Researcher: The target is a bacterial quercetin 2,3-dioxygenase, and the binder is a nanobody.

Target sequence: MAEGGRTAPIALGRDEGEALWFLDFLAKVKGSSAEMNGASSVVEFLGRSGSGSPLHVHHHDDEWWYVLDGEMTFWVAGREFPATAGSFVYGPRHAPHTFLVTSEEARFLHVTEPGGFDGFLRELARPARSLEIPSDVNALPDLEHILAVAAPYGIEVLGPPGIPAALPGPGTQKEGRTP

Starting nanobody: EVQLVESGGGLVQPGGSLRLSCAASGFTNGKYVDSWVRQAPGKGLEWIGRILTTGEPGYNPSLKSLVTISRDNSKNTLYLQMNSLRAEDTATYYCARRNYFFWYYRSSYGEGGAYWGQGTTVTVSS

Modelled complex:
Amino acid sequence: MAEGGRTAPIALGRDEGEALWFLDFLAKVKGSSAEMNGASSVVEFLGRSGSGSPLHVHHHDDEWWYVLDGEMTFWVAGREFPATAGSFVYGPRHAPHTFLVTSEEARFLHVTEPGGFDGFLRELARPARSLEIPSDVNALPDLEHILAVAAPYGIEVLGPPGIPAALPGPGTQKEGRTP
Amino acid sequence: EVQLVESGGGLVQPGGSLRLSCAASGFTNGKYVDSWVRQAPGKGLEWIGRILTTGEPGYNPSLKSLVTISRDNSKNTLYLQMNSLRAEDTATYYCARRNYFFWYYRSSYGEGGAYWGQGTTVTVSS
Repeated sequence: MAEGGRTAPIALGRDEGEALWFLDFLAKVKGSSAEMNGASSVVEFLGRSGSGSPLHVHHHDDEWWYVLDGEMTFWVAGREFPATAGSFVYGPRHAPHTFLVTSEEARFLHVTEPGGFDGFLRELARPARSLEIPSDVNALPDLEHILAVAAPYGIEVLGPPGIPAALPGPGTQKEGRTP
Repeated sequence: EVQLVESGGGLVQPGGSLRLSCAASGFTNGKYVDSWVRQAPGKGLEWIGRILTTGEPGYNPSLKSLVTISRDNSKNTLYLQMNSLRAEDTATYYCARRNYFFWYYRSSYGEGGAYWGQGTTVTVSS
């Protein structure tokens, strides 16, 4: 390991960090895995109501979230955790989880330990042309591509966003509308 | 008219095995993700696993050692093989089909974008 360069401090202002559009989120990379010598990946997300993650599992890393503004709901290992500004949620590896933004917008910090997640993010994201939530969802990746990119990072995508108990049950006749 | 029909449920003793089927008909050509979901008496829905159009399965980790999902494209049928059954596996088992787009992108206000079967009941009892 080269001395100095890999241990340099990171200090970024509110609007600094590599800006990416990842799915329907604005992401700002605050600490990349490379800068942090593999210890962590630190990303700030901004999302709108209804945005979230699919139900998924990390096999190689632990995750935590810190809500900076707005409201969210997390489901981790079958348990539901409503979260507001100042809330902390920890998702240990091998625990299935999903989350949704429940206010008009929410801003949150997402951290993995060890690092690597910012690499996964860049493989699926595109450079943001503004510091706003993306308005064009037509460039969403193919599901099979998402799964193929996720696998080397130990990320297994299991189901759709939200908890299974919130899905329409028997008696729903028709497929709902798509965006 | 699209239809999903589950079958193969019934009474089974603890430690036993059972294979459930879900026959699909009437769907247009397209990419779909097929899933198995169960509901134990008095409980909410529990997602079991899914299978992609490519045949790649994925499972709820808590159930992974007990279940296998497969499909037979010639019969347009989805299967759930369950082994080493326990009393807590007593539930109504449903199959569900979602189109590709709804699988990772949430439509607002709880729209699931899924077609469901009527379910088949499994009872695990001595």

What is the site like?

Modeller: It is largely nonpolar, spanning the target's helix around L143 and L147, a strand from E156 to P160, and proline-rich loops. All structures and effects on binding here are computed predictions, not measurements. Numbering is sequential along each chain and follows no antibody scheme.

Researcher: Is it true that Y104D/G113Y, in CDR3, would leave binding unaffected?

Modeller: No, predicted binding drops, so the start remains the current lead. Binder Y104 rests against target L23, L143 and I146, while G113 only grazes target E175 and G176. The variant has no reliable pose. Aspartate plausibly suits that greasy patch poorly, but either edit could be responsible.

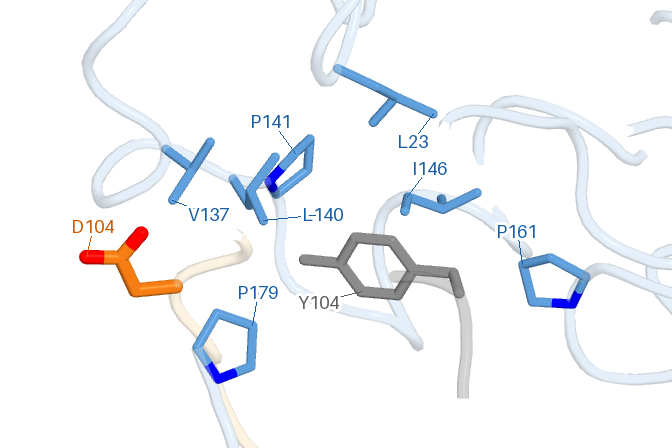
Y104D overlaid on the earlier pose near target L23, L140 and I146, with the old side chain gray, the new one orange and target residues blue. Here and below, any dashes link polar atoms that lie close in one sampled model; the text counts only contacts that most of the models share.

Researcher: Does Y105M/A114F, also in CDR3, make it bind better?

Modeller: Yes, predicted binding goes up, and this becomes the current lead. Binder M105 keeps the tyrosine's contact with target L140. F114 reaches target P160, whereas alanine only brushed target T172 and K174. Added nonpolar packing may help, though other CDR3 contacts also change and neither edit is isolated.

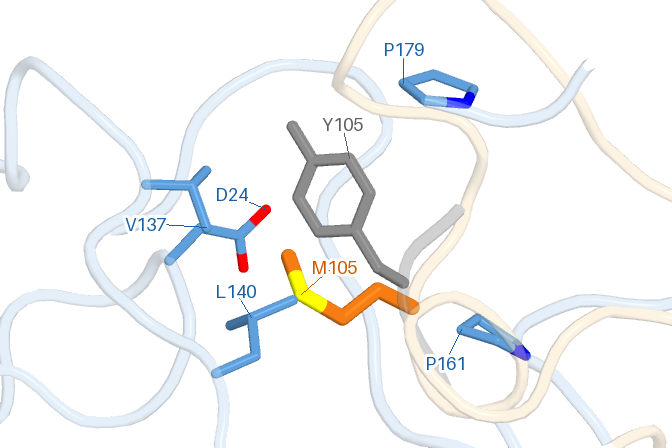
Y105M beside target D24, L140 and P161.

Researcher: Sort R50K/F101W/W103P into a bin: stronger, weaker or no change.

Modeller: Much weaker in the prediction, so the current lead stays. In CDR2, R50 hydrogen-bonds to the backbone of target V157. In CDR3, F101 has no stable contact, but W103 covers target L143 and V157 through P160. The variant cannot be placed with confidence. Proline removes a broad ring and restricts the backbone, and lysine may not reproduce arginine's hydrogen bond.

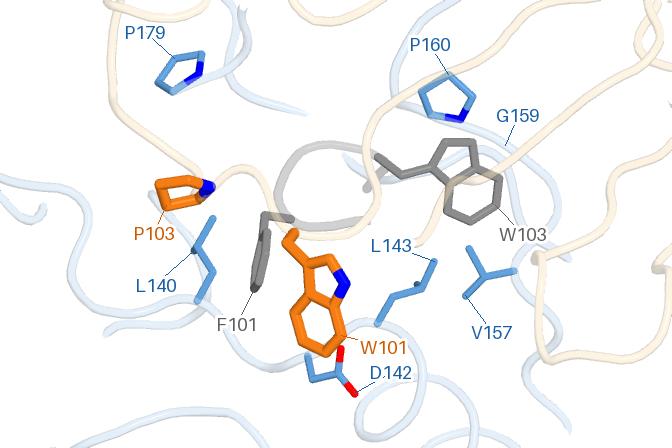
W103P and F101W overlaid on the earlier pose, with target L143, V157, P160 and P179.

Researcher: Does F102L/F114V, in CDR3, render the binder less effective?

Modeller: No, it is predicted to be more effective, and both edits carry forward. Binder position 102 has no lasting contact before or after, and valine at 114 gives up the contact with target P160. These contacts don't explain the gain.

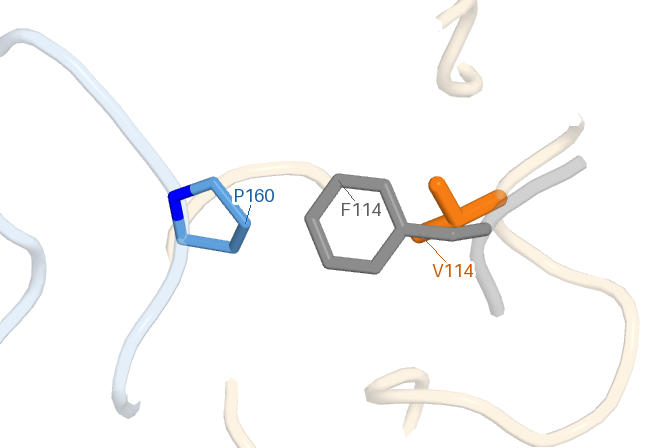
F114V near target P160.

Researcher: Would R50F/R106Y leave binding unaffected?

Modeller: No, modelled binding falls sharply, and neither edit is kept. Binder F50 lies against target V157 and L158 but loses the hydrogen bond to V157. In CDR3, Y106 retains arginine's packing on target G50, L100 and P161, but its hydrogen bond moves from the backbone of target G50 to that of A166. The pose shifts, and framework L45 leaves target I163 and L167. One or both arginines may hold the binder in register.

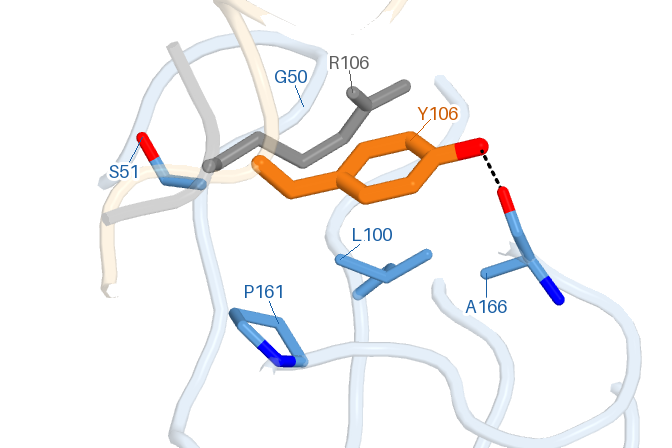
R106Y among target G50, L100, P161 and A166.

Researcher: Does L52V/G58H, in CDR2, improve binding?

Modeller: No, it is predicted to bind far worse, so the current lead stands. Binder L52 meets target L147, and G58 sits just beside target E156 and L158. No dependable pose emerges afterwards. Valine may fall short of the helix, or histidine may crowd the strand.

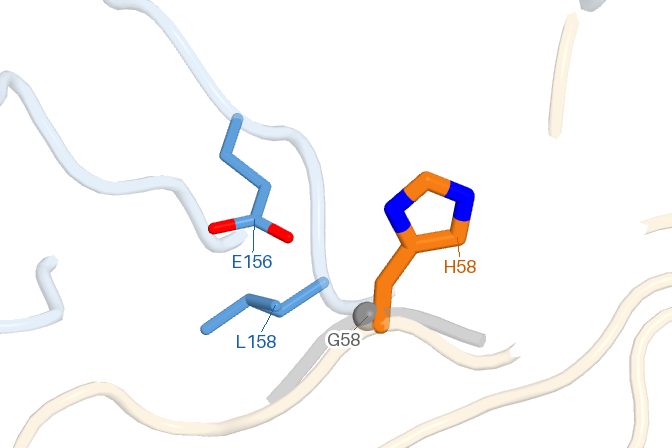
G58H overlaid on the earlier pose beside target E156 and L158.

Researcher: Is W103G/R106P/Y109D, all in CDR3, stronger, weaker or unchanged?

Modeller: Far weaker, as computed, and it is set aside. In the current lead, W103 covers target L143 and the strand, R106 hydrogen-bonds to target G50, and Y109 lies on target G162 and P164. The variant has no convincing placement. Losing these large side chains probably strips away packing, and glycine and proline may also reshape the loop.

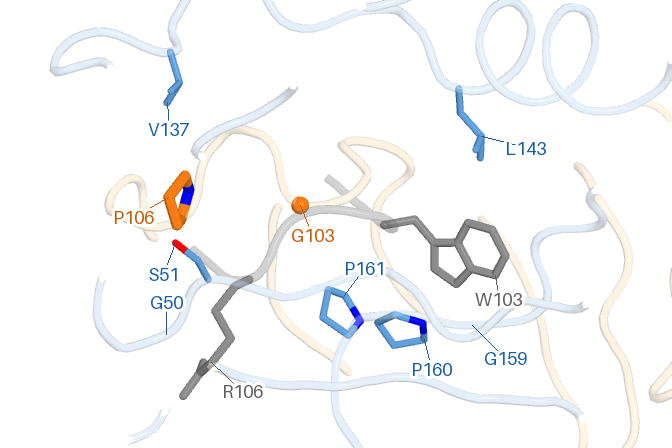
W103G and R106P overlaid on the earlier pose, with target G50, L143, P160 and P161.

Researcher: Does G58W alone make the binder less effective?

Modeller: Yes, far less in the prediction, so glycine stays. It scarcely contacts target E156 and L158, yet with tryptophan the pose becomes uncertain. I infer that this position needs either very little bulk or a backbone shape that glycine allows.

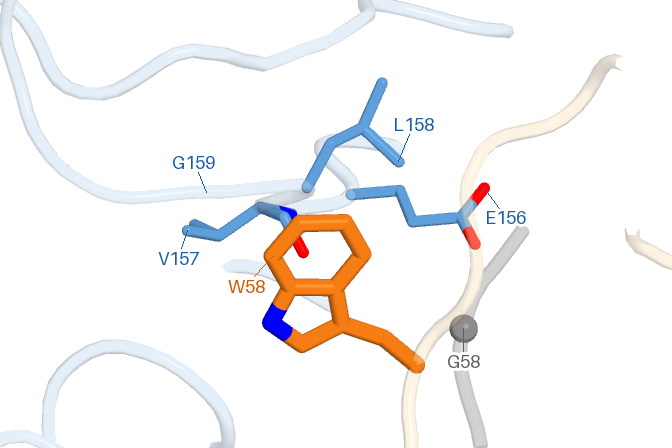
G58W beside target E156, V157, L158 and G159.

Researcher: Is it true that W103A would make no difference?

Modeller: No, predicted binding drops steeply, and tryptophan is retained. Alanine's methyl group cannot replace a ring spanning target L143 and V157 through P160, and no trustworthy pose remains. This single edit suggests that binder W103 is an anchor.

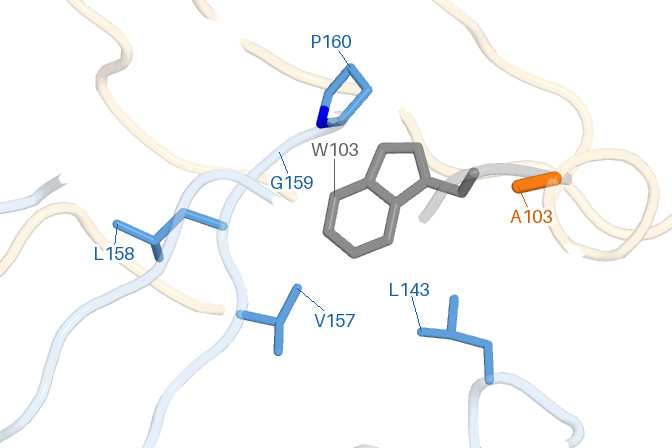
W103A overlaid on the earlier pose against target L143 and V157 through P160.

Researcher: Does M105F/Y109H make it bind better?

Modeller: No, it is expected to bind much worse, and the current lead holds. Binder F105 still touches target L140, as methionine does, but H109 loses the tyrosine's hold on target G162 and P164. The binder shifts, taking framework L45 and Y94 off target L167. The smaller, more polar histidine may pack less well on proline, though F105 could also drive the shift.

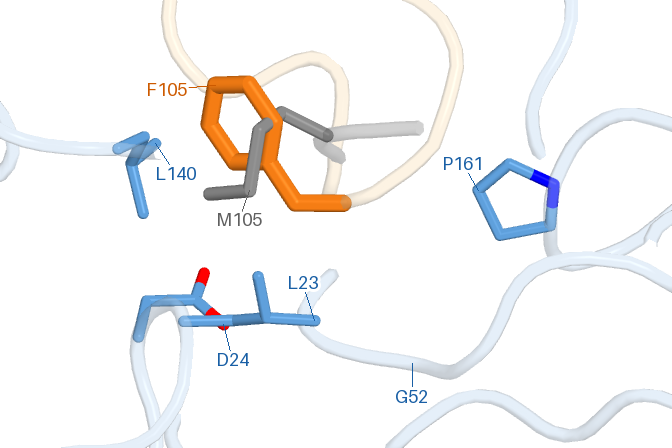
M105F near target L23, D24, L140 and P161.

Researcher: Which bin for R50Y/Y104T: stronger, weaker or no change?

Modeller: Much weaker by prediction, so it is dropped. Binder R50 hydrogen-bonds to target V157. Y104 now nestles among target P54, P141, L143 and I146 and hydrogen-bonds to the P141 backbone. The variant's placement is unresolved. Threonine is probably too short to fill that space, and tyrosine may not mimic arginine at the strand.

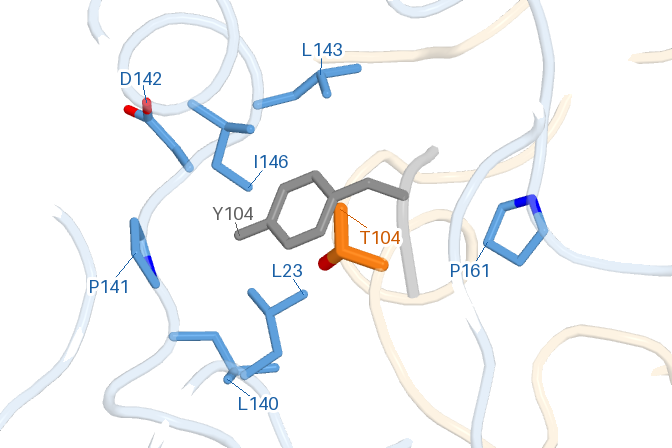
Y104T among target L23, P141, L143 and I146.

Researcher: Does R106P/Y109D render the binder less effective?

Modeller: Yes, far less as modelled, and the current lead is unchanged. No credible pose appears, even with binder W103 intact. Proline cannot supply arginine's hydrogen bond to target G50 or its reach to L100, and aspartate lacks the ring that lies on target G162 and P164. Either loss could explain it.

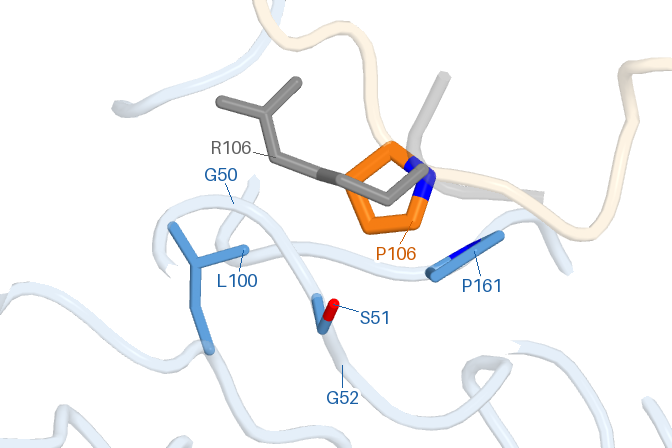
R106P near target G50, L100 and P161.

Researcher: Would binding be unaffected by G58N/Y109F?

Modeller: No, computed binding falls a long way, and both edits are left behind. The pose is too uncertain to assign new contacts. Phenylalanine preserves a ring for target G162 and P164, so I suspect asparagine beside target E156 and L158. That fits the other replacements of binder G58, but the lost hydroxyl may matter too.

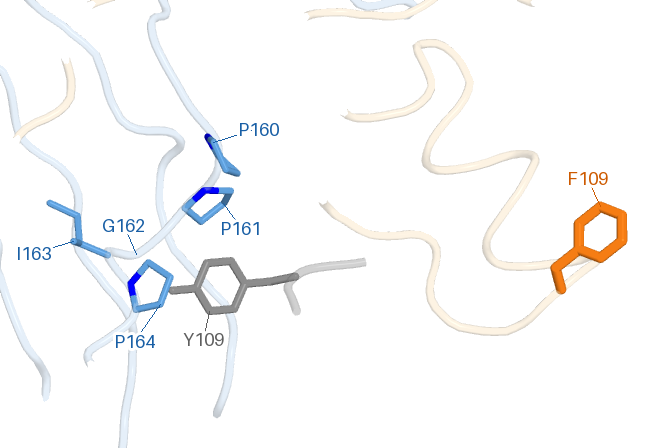
Y109F overlaid on the earlier pose near target P161, G162 and P164.

Researcher: Does V33M, in CDR1, improve binding?

Modeller: Yes, predicted binding rises, making this the current lead. Valine only skims target L143, whereas methionine packs against both L143 and G159. Its longer, flexible chain plausibly fills a nonpolar gap between helix and strand. The pose also adjusts: binder W103 trades target L158 and G159 for P54 and I146, and framework W47 reaches target P164.

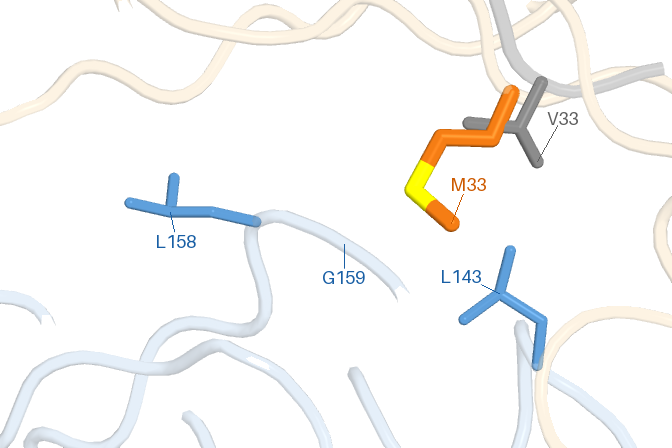
V33M beside target L143, L158 and G159.

Researcher: Sort Y100I/L102F/V114F, in CDR3: stronger, weaker or no change?

Modeller: Stronger in the prediction, and all three carry forward. Binder I100 keeps the tyrosine's contact with target L143 but not E144. The restored F102 and F114 meet target P179 and P160 respectively, where the smaller residues made only glancing contacts. Binder S107 also gains hydrogen bonds to the backbone of target P161 and G162. Removing both phenylalanines was favorable earlier, so their value may depend on their surroundings, and no single edit earns the credit.

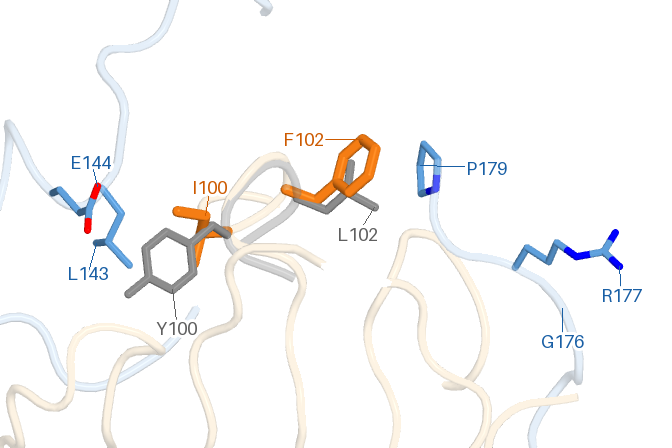
Y100I and L102F with target L143, E144 and P179.

Researcher: Does M33R/G58H make the binder less effective?

Modeller: Yes, it is predicted to be far less effective, so the current lead remains. Binder M33 rests on target L143 and G58 borders the strand, while the variant finds no clear pose. Burying arginine's charge beside leucine is probably costly, but histidine at 58 might account for the drop by itself.

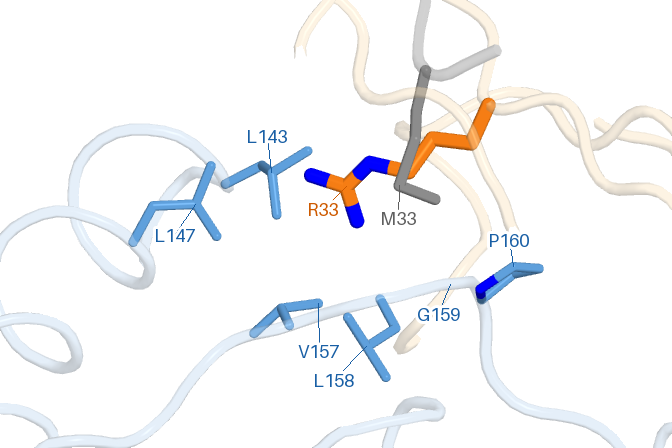
M33R among target L143, L147 and V157 through P160.

Researcher: Is it true that F27K/P57R would leave binding unaffected?

Modeller: Yes, predicted binding is essentially unaffected, and the edits are not adopted. Position 27 in CDR1 has no persistent contact with either side chain, and position 57 in CDR2 only brushes target E156. Both probably tolerate charge because they are peripheral. Binder Y104 and S107 lose contact with target P54 and P164 respectively, without evident cost.

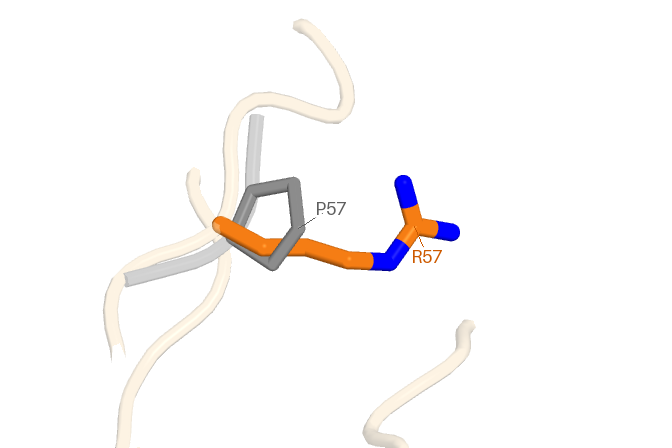
P57R, with no target residue near enough to be drawn.

Researcher: Which design comes out best overall?

Modeller: The one carrying V33M/Y100I/Y105M/A114F relative to the start. It is predicted to bind far better than the starting nanobody, with a confidently modelled interface.

Final sequence: EVQLVESGGGLVQPGGSLRLSCAASGFTNGKYMDSWVRQAPGKGLEWIGRILTTGEPGYNPSLKSLVTISRDNSKNTLYLQMNSLRAEDTATYYCARRNIFFWYMRSSYGEGGFYWGQGTTVTVSS

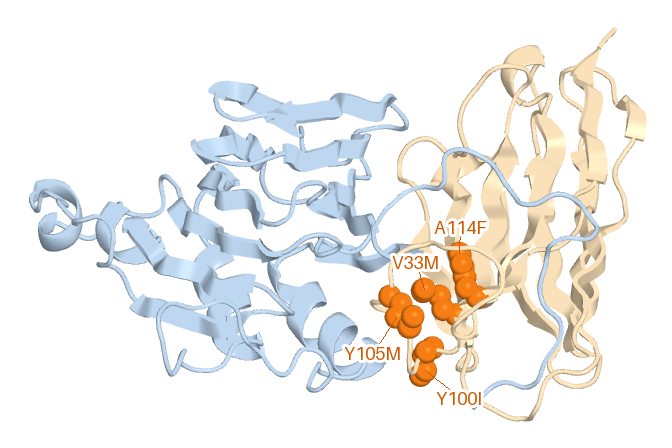
The whole final complex, with the target pale blue, the binder pale orange and side chains that differ from the start as orange spheres.

Researcher: So what does this target want from a binder?

Modeller: The predictions favor broad nonpolar packing, positioned by hydrogen bonds to the target's backbone. Around target L143, that means a long, uncharged M33, a nonpolar I100 and the large ring of W103. Binder Y104 adds an aromatic face near target L23 and P54 and a hydrogen bond to D24. Single edits directly support M33, W103 and G58, while the other preferences rest on combined edits or contacts.

Along the target's strand and the following loop, the favored design has R50 bonding to target V157, F114 on P160, R106 on P161, S107 bonding to P161 and G162, and Y109 bonding to A166 and L167. Binder L52 covers target L147, K31 pairs with target E144, and framework L45, W47, Y94 and W116 extend the nonpolar surface around target I163 and L167.

The predictions argue against enlarging binder G58 or shrinking W103. Less directly, they disfavor replacing R50, R106 or Y109, putting small polar residues at 104, adding charge at 33, and introducing proline at 103 or 106. Charge appears tolerated at the binder's peripheral positions 27 and 57.